# Reading a Binding Site: A Phage Tail Assembly Protein and Its Minibinder

What is a lysine doing on a surface made mostly of greasy side chains? The target is a phage tail assembly protein from bacteria, and its lysine sits on a helix among methionine, leucine, alanine and glycine. A binder here has to cover the oily surface and still answer one positive charge.

Target sequence: MKESIQEIKLSEPLQFGTERIETLTFRKAKAKDFREMPITPNVGDLLNVAAKLTAQPYSVIDMLSPKDMAEVMKILGELMGDGPETGVKL

Starting binder sequence: SNAGALDGILDKKEFAELVEEIIREFEREAGRLSPEIVRRLRGARTYLDLLAEAFELLAADPNSPYYISSETVARIQDRVAEEFLARR

Structure prediction before any mutation:
């Protein structure tokens, strides 16, 4: 049985060397993934966590289109507990 | 308190004030934003939601009259938030 994971299909696929990257897959976050997060994280800090959770080099994350970056930020918010409510409430 | 979460540090009123300051700086960069864009940005409930909305609304289409590059969006939001926290 696989763990619950989130995937993003990139609106603008990336080229990294000879590899074409069309999706990002986020593993479940652990407390240690955020241990070095400063009280006021900047975008660079957020991209470092995204690289860690997707097992992608930082340079790959740094190439995301603005639309794909927005989706990454939404996922990070859910994983950190900062984002919208995740319950049944609408 | 939960370290690393900006909205965990700010109450709702403070966060709304931060959002207004960020919008003002976006308007200094791109000119007056449309009411729809302003409404969407004001609707953000967390700092990460605000950043995500800003990337989508301002950075995704270079042909938009409201275009601001991804780098500049991030820089404005980071700077304004840092300065806001320093003076509260």

That lysine is the target's Lys74. In the starting design, Glu56 of the binder forms a salt bridge with it, while binder helix 3 lies over the greasy surface around it. Binder helix 4 faces a target loop running from Ile39 to Asn42, and Val43 just beyond it. Nothing here has been tested at the bench: the structures and the effects on binding all come from a model's predictions.

## Around the target's Pro66

Trial 1. What consequence does S70V have for the binding of the binder to the target?

Result: binding is predicted to become weaker, so the parent sequence stays as it is. Ser70, on binder helix 4, makes only marginal contact with the target's Pro66. With Val70 the model no longer settles on a pose it trusts. A greasy side chain near a proline sounds reasonable, and the contacts do not explain why it fails.

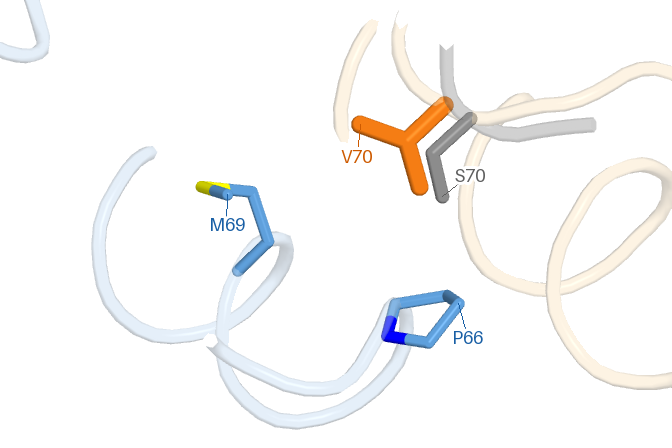
S70V in close-up, with the old side chain in gray, the new one in orange, and the target's Pro66 and Met69 in blue. These views use one predicted model apiece and draw its polar contacts as dashes; the description keeps to bonds found in a majority of the models.

Trial 2. Up, down or flat: how does the A59I variant affect binding?

Result: down, by prediction, and the parent sequence is kept. Ala59, on binder helix 3, rests against the target's Pro66. Ile59 leaves the model without a trustworthy pose. Isoleucine is just as greasy but much larger, so the likely problem is size.

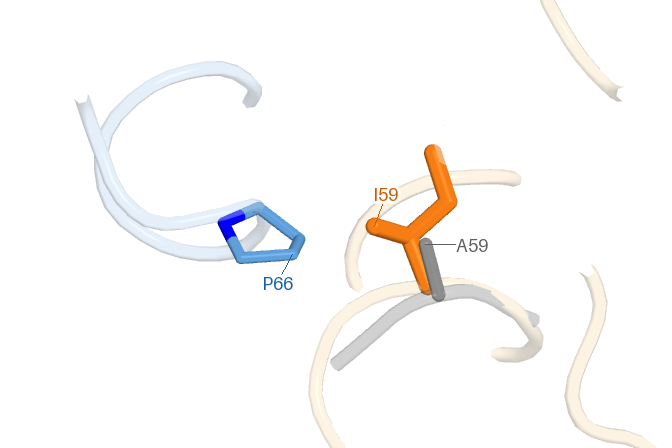
A59I beside the target's Pro66, with the variant laid onto the earlier design's pose.

## The greasy helix and Val43

Trial 3. Is the L48M variant better, worse or a tie?

Result: better, as predicted, and Met48 joins the parent sequence. Leu48, on binder helix 3, sits against the target's Leu46, Leu76 and Gly77. Met48 keeps Leu46 and Gly77 and trades Leu76 for Met73, while the pose shifts. Perhaps the long, flexible methionine simply suits this greasy patch better.

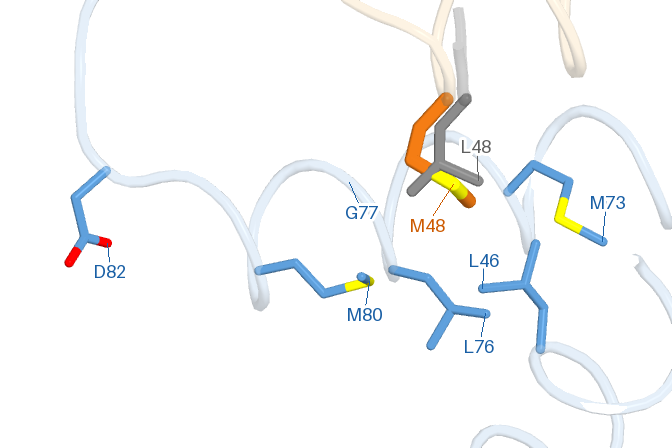
L48M with the target's Leu46, Met73, Leu76, Gly77, Met80 and Asp82.

Trial 4. Relative to the parent sequence, would A74E be expected to raise or lower binding to the target?

Result: lower it, and by a large margin in the prediction. The substitution is dropped. Ala74, on binder helix 4, packs against the target's Val43. With Glu74 there is no reliable pose at all. The probable reason is that a charged side chain is a poor partner for a greasy valine.

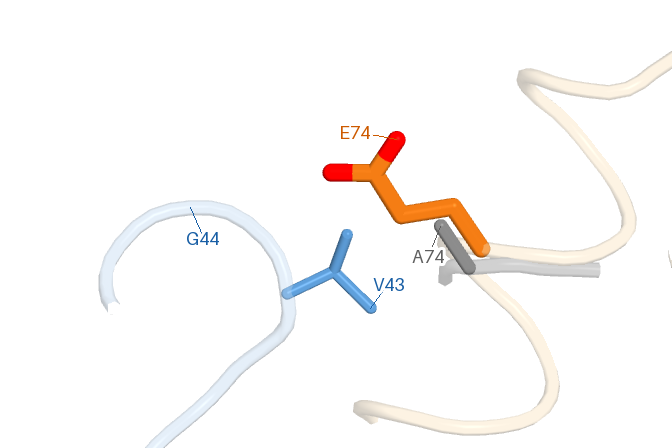
A74E with the target's Val43 and Gly44.

Trial 5. Now two substitutions at once, M48T and E56F: good idea or bad idea for binding?

Result: bad idea; predicted binding drops, and neither is kept. Both sit on binder helix 3. Thr48 holds on to the target's Gly77 but loses Leu46 and Met73. Phe56 gives up the salt bridge with the target's Lys74 for slight contact with Lys67 and Ala70. The pose shifts too. Lost greasy contact and a lost charge pair could each contribute, but made together, they cannot be told apart.

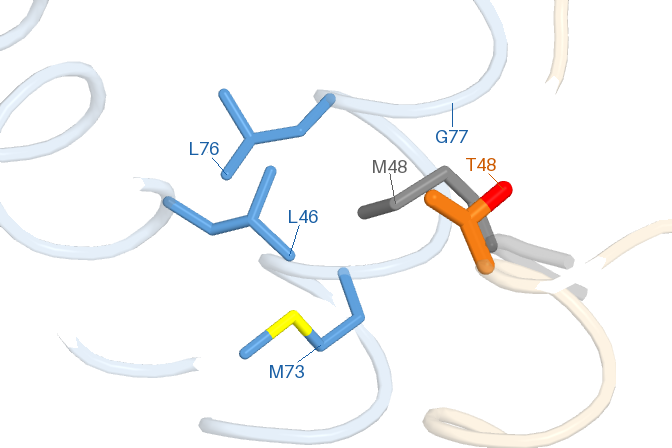
M48T with the target's Leu46, Met73, Leu76 and Gly77.

## Met80 and the Ile39–Thr40 loop

Trial 6. What consequence does A5V have for binding?

Result: binding is predicted to become stronger, and Val5 enters the parent sequence. Ala5, in the binder's leading loop, only grazes the target's Ile39. Val5 packs against the target's Pro41 and Met80 instead. The pose moves, and the binder's Thr46 comes to rest on the target's Asp82. The larger greasy side chain probably covers more of the oily surface here.

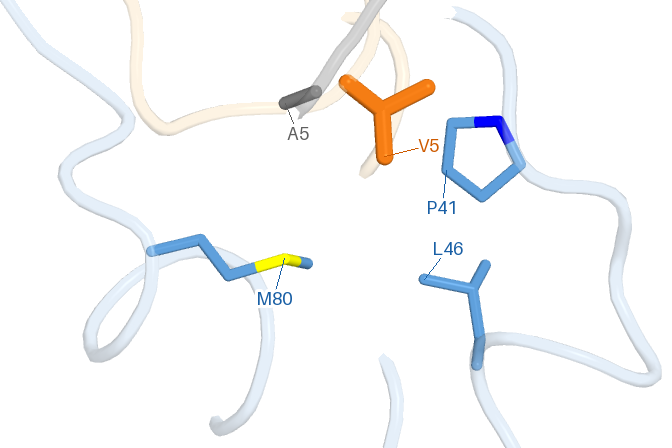
A5V with the target's Pro41, Leu46 and Met80.

Trial 7. Up, down or flat: what does L85Y do?

Result: up, in the model's estimate, and Tyr85 is carried forward. Leu85, on binder helix 4, packs against the target's Thr40. Tyr85 keeps that contact and adds Ile39. A broad aromatic ring plausibly spans both neighbors, one greasy and one polar.

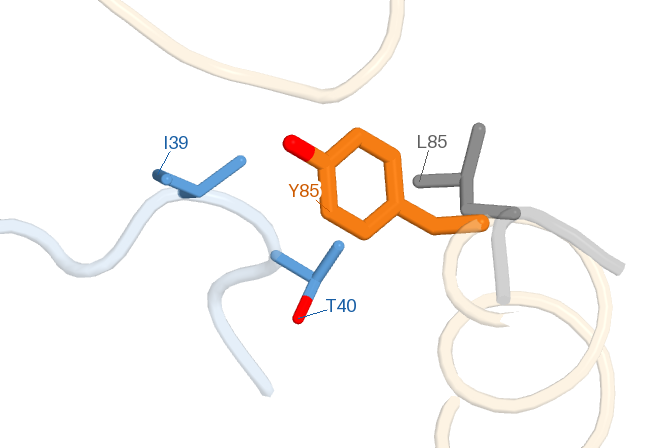
L85Y with the target's Ile39 and Thr40.

Trial 8. Take G8L together with Y85L. Is the double variant better, worse or a tie?

Result: worse, by prediction, so the parent sequence keeps Gly8 and Tyr85. In the binder's leading loop, Gly8 has no steady target contact, whereas Leu8 packs against the target's Leu90. Leu85 keeps Thr40 but loses Ile39. The pose shifts, and the binder's Thr46 leaves the target's Asp82. Trial 7 already isolates position 85, where leucine ranks below tyrosine, so Y85L probably accounts for at least part of the drop. The share due to G8L stays unknown.

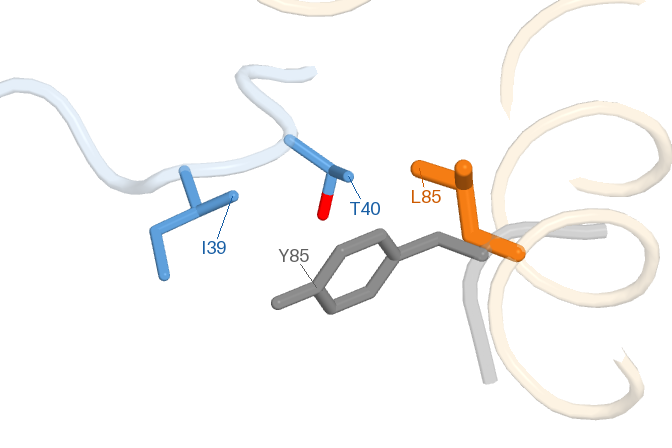
Y85L with the target's Ile39 and Thr40.

Trial 9. Relative to the parent sequence, would A3M be expected to raise or lower binding to the target?

Result: neither; predicted binding stays about the same, and Ala3 remains. Ala3, in the binder's leading loop, has slight contact with the target's Phe34 and Met80. In the variant, the backbone at Met3 hydrogen-bonds with the backbone of the target's Met80. The long side chain itself gains no steady contact, which may be why little changes.

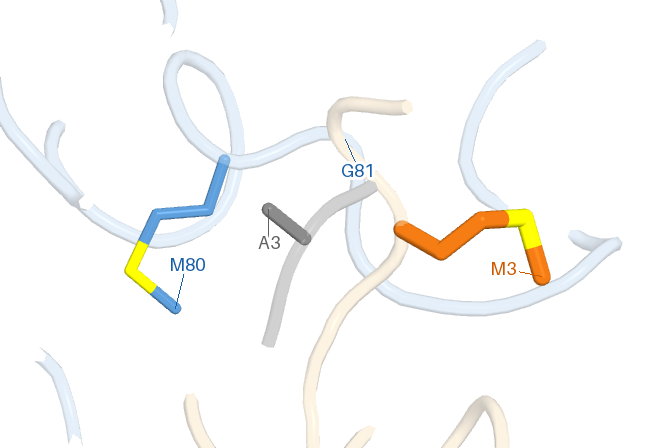
A3M with the target's Met80 and Gly81, the old binder laid onto the new pose.

## Asn42, Val43 and the edge at Gly81

Trial 10. D78Q: good idea or bad idea for binding?

Result: bad idea; binding is predicted to fall sharply, and Asp78 stays. On binder helix 4, Asp78 packs on the target's Asn42 and Val43, and its side chain hydrogen-bonds to the backbone of Val43. Gln78 keeps only Asn42. The pose shifts: the binder's Leu6, Tyr47 and Ala81 gain contacts with the target's Ile39, Pro41 and Thr40 respectively, while Thr46, Leu51 and Tyr85 lose theirs with Asp82, Val43 and Thr40. Losing the bond to Val43 is a likely cause. Glutamine is polar too, but it is longer and uncharged, and polarity alone does not seem to be enough.

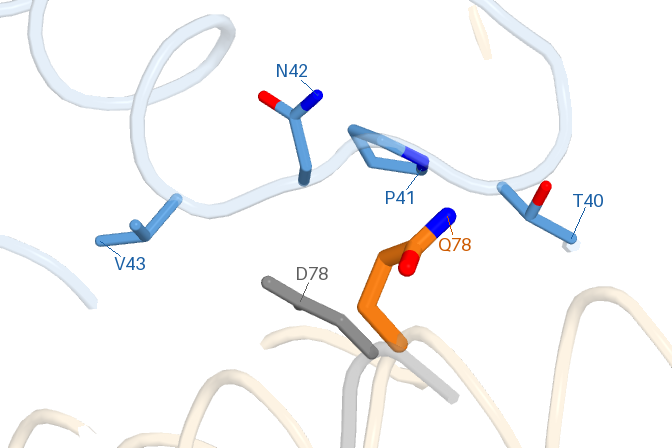
D78Q with the target's Thr40, Pro41, Asn42 and Val43.

Trial 11. What consequence does N2H have for binding?

Result: essentially none is predicted, and Asn2 is retained. Near the start of the binder, Asn2 has no steady contact with the target. His2 manages only a light touch on the target's Gly81. So small a change in contact fits so small an effect.

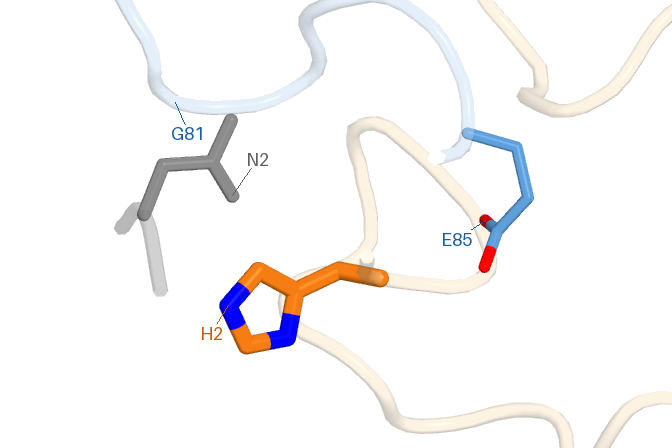
N2H with the target's Gly81 and Glu85, the old binder laid onto the new pose.

## Ala70 and Lys74

Trial 12. Up, down or flat: how does the A52Y variant affect binding?

Result: down, and far down, according to the prediction. The parent sequence keeps Ala52. This residue, on binder helix 3, packs closely on the target's Ala70 and Lys74. With Tyr52, the model finds no pose it can stand behind. Tyrosine is far larger than alanine, so crowding is the natural suspicion.

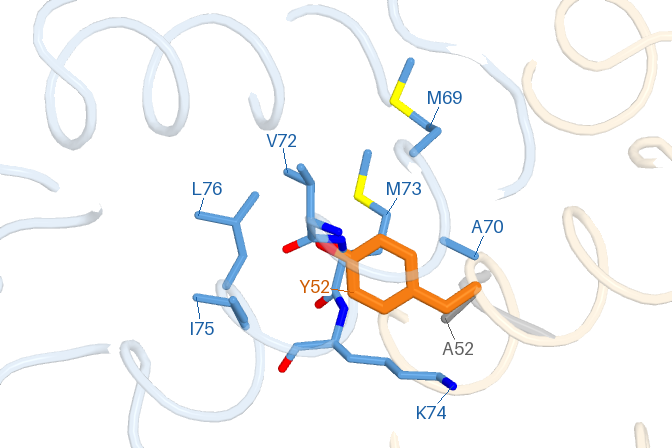
A52Y with the target's Met69, Ala70, Val72, Met73, Lys74, Ile75 and Leu76, the variant laid onto the earlier design's pose.

## The outer rim, from Thr40 to Val88

Trial 13. Consider Q77M and E82R together, both on binder helix 4. Better, worse or a tie?

Result: better, by prediction, and both substitutions enter the parent sequence. Position 77 has no steady target contact before or after. Glu82 lightly touches the target's Thr40; Arg82 touches Thr40 and Asn42, still lightly. Meanwhile, the binder's Thr46 loses its contact with the target's Asp82. These contacts do not explain the gain, and nothing shows which substitution brings it.

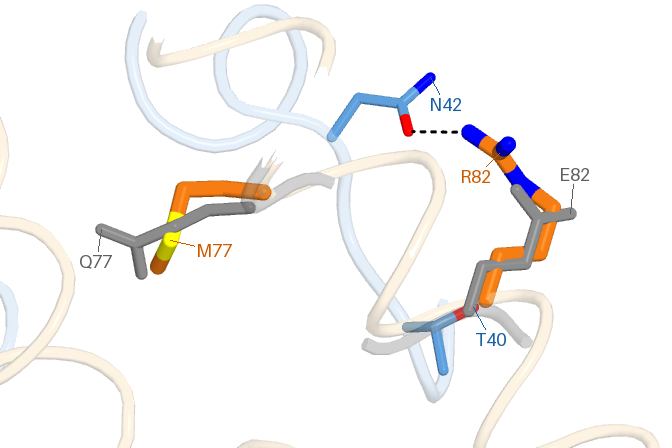
Q77M and E82R with the target's Thr40 and Asn42.

Trial 14. Back to position 3. Relative to the parent sequence, would A3L be expected to raise or lower binding?

Result: neither, most likely; the prediction is about level, and Ala3 stays. Ala3 now packs on the target's Met80. Leu3 keeps that contact and adds Phe34, and the binder's Thr46 returns to the target's Asp82. More contact does not bring a better ranking here, and the contacts do not say why.

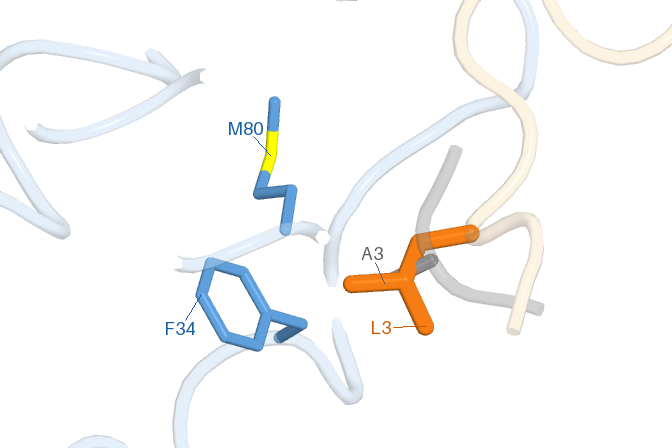
A3L with the target's Phe34 and Met80.

Trial 15. A81V: good idea or bad idea for binding?

Result: neither, really; predicted binding holds about steady, and Ala81 is kept. On binder helix 4, Ala81 just reaches the target's Thr40, while Val81 packs firmly against it. The pose shifts, however, and the binder's Lys12 loses its contact with the target's Leu90. The gain and the loss may offset each other.

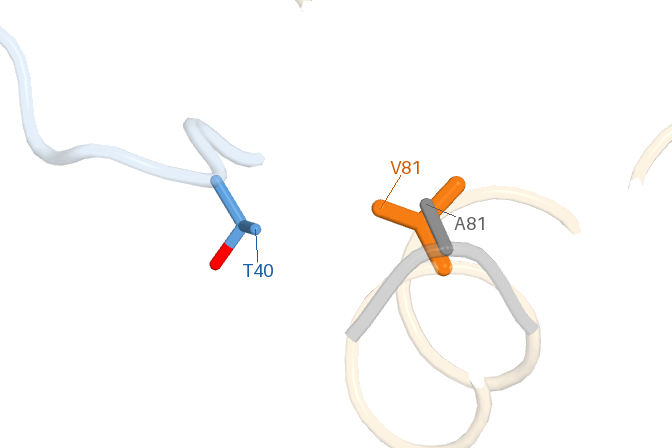
A81V with the target's Thr40.

Trial 16. What consequence does D7H have for binding?

Result: about none, by prediction, and Asp7 remains. In the binder's leading loop, Asp7 packs on the target's Val88; His7 has no steady target contact. In exchange, the binder's Asn2 packs on the target's Met80 and its side chain hydrogen-bonds to that residue's backbone. Here too, one contact may pay for another.

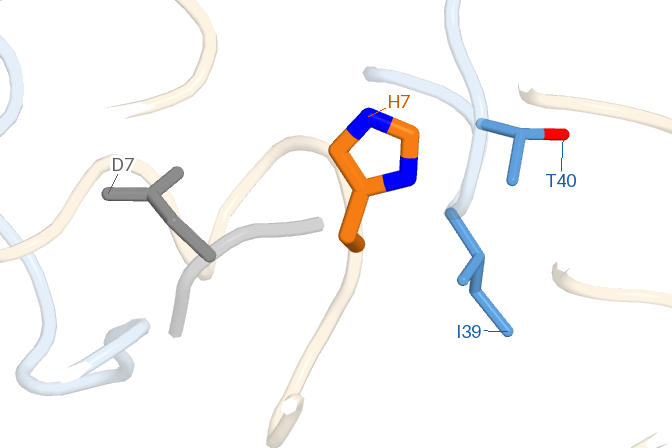
D7H with the target's Ile39 and Thr40, the old binder laid onto the new pose.

## The whole interface

The overall best is therefore the parent sequence as it stands after trial 13, carrying L48M, A5V, L85Y, Q77M and E82R. It is predicted to bind far better than the starting design, and the model is confident of its interface.

Final binder sequence: SNAGVLDGILDKKEFAELVEEIIREFEREAGRLSPEIVRRLRGARTYMDLLAEAFELLAADPNSPYYISSETVARIMDRVAREFYARR

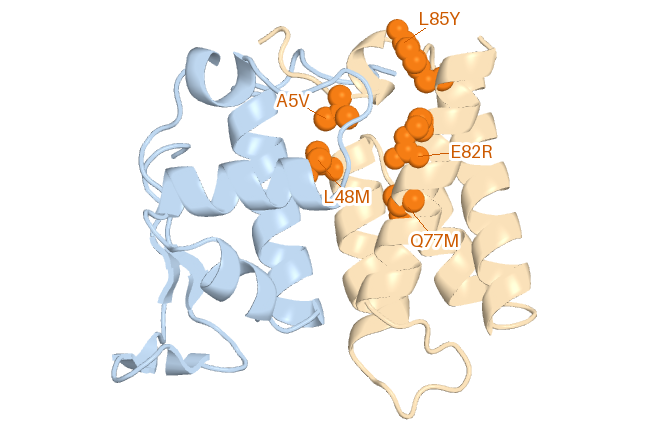
The whole final complex, with the target in pale blue, the binder in pale orange, and the side chains that differ from the start as orange spheres.

So what does this target want from a binder? The predictions favor a greasy helix 3. Met48 covers the target's Leu46, Met73, Gly77 and Met80, with Leu51 and Phe55 alongside, though those two are never varied. Between them, alanine suits position 52, and further along the helix it suits 59; the larger side chains tried at either place cost the model its pose.

On helix 4, the predictions favor a small, uncharged residue at 74 against Val43, aspartate at 78 for the Val43 backbone, and tyrosine at 85 across Ile39 and Thr40. Serine is preferred to valine at 70, for reasons the contacts leave open. In the leading loop, valine at 5 suits Pro41 and Met80, while positions 2, 3 and 7 tolerate the changes tried, as does 81 on helix 4.

Some lessons stay tentative. Keeping Glu56 opposite Lys74 is sensible charge pairing, but its replacement is tried only alongside M48T. Met77 and Arg82 are favored only as a pair. What the predictions advise against is clearer: bulk at 52 or 59, a negative charge at 74, and glutamine in place of the aspartate at 78.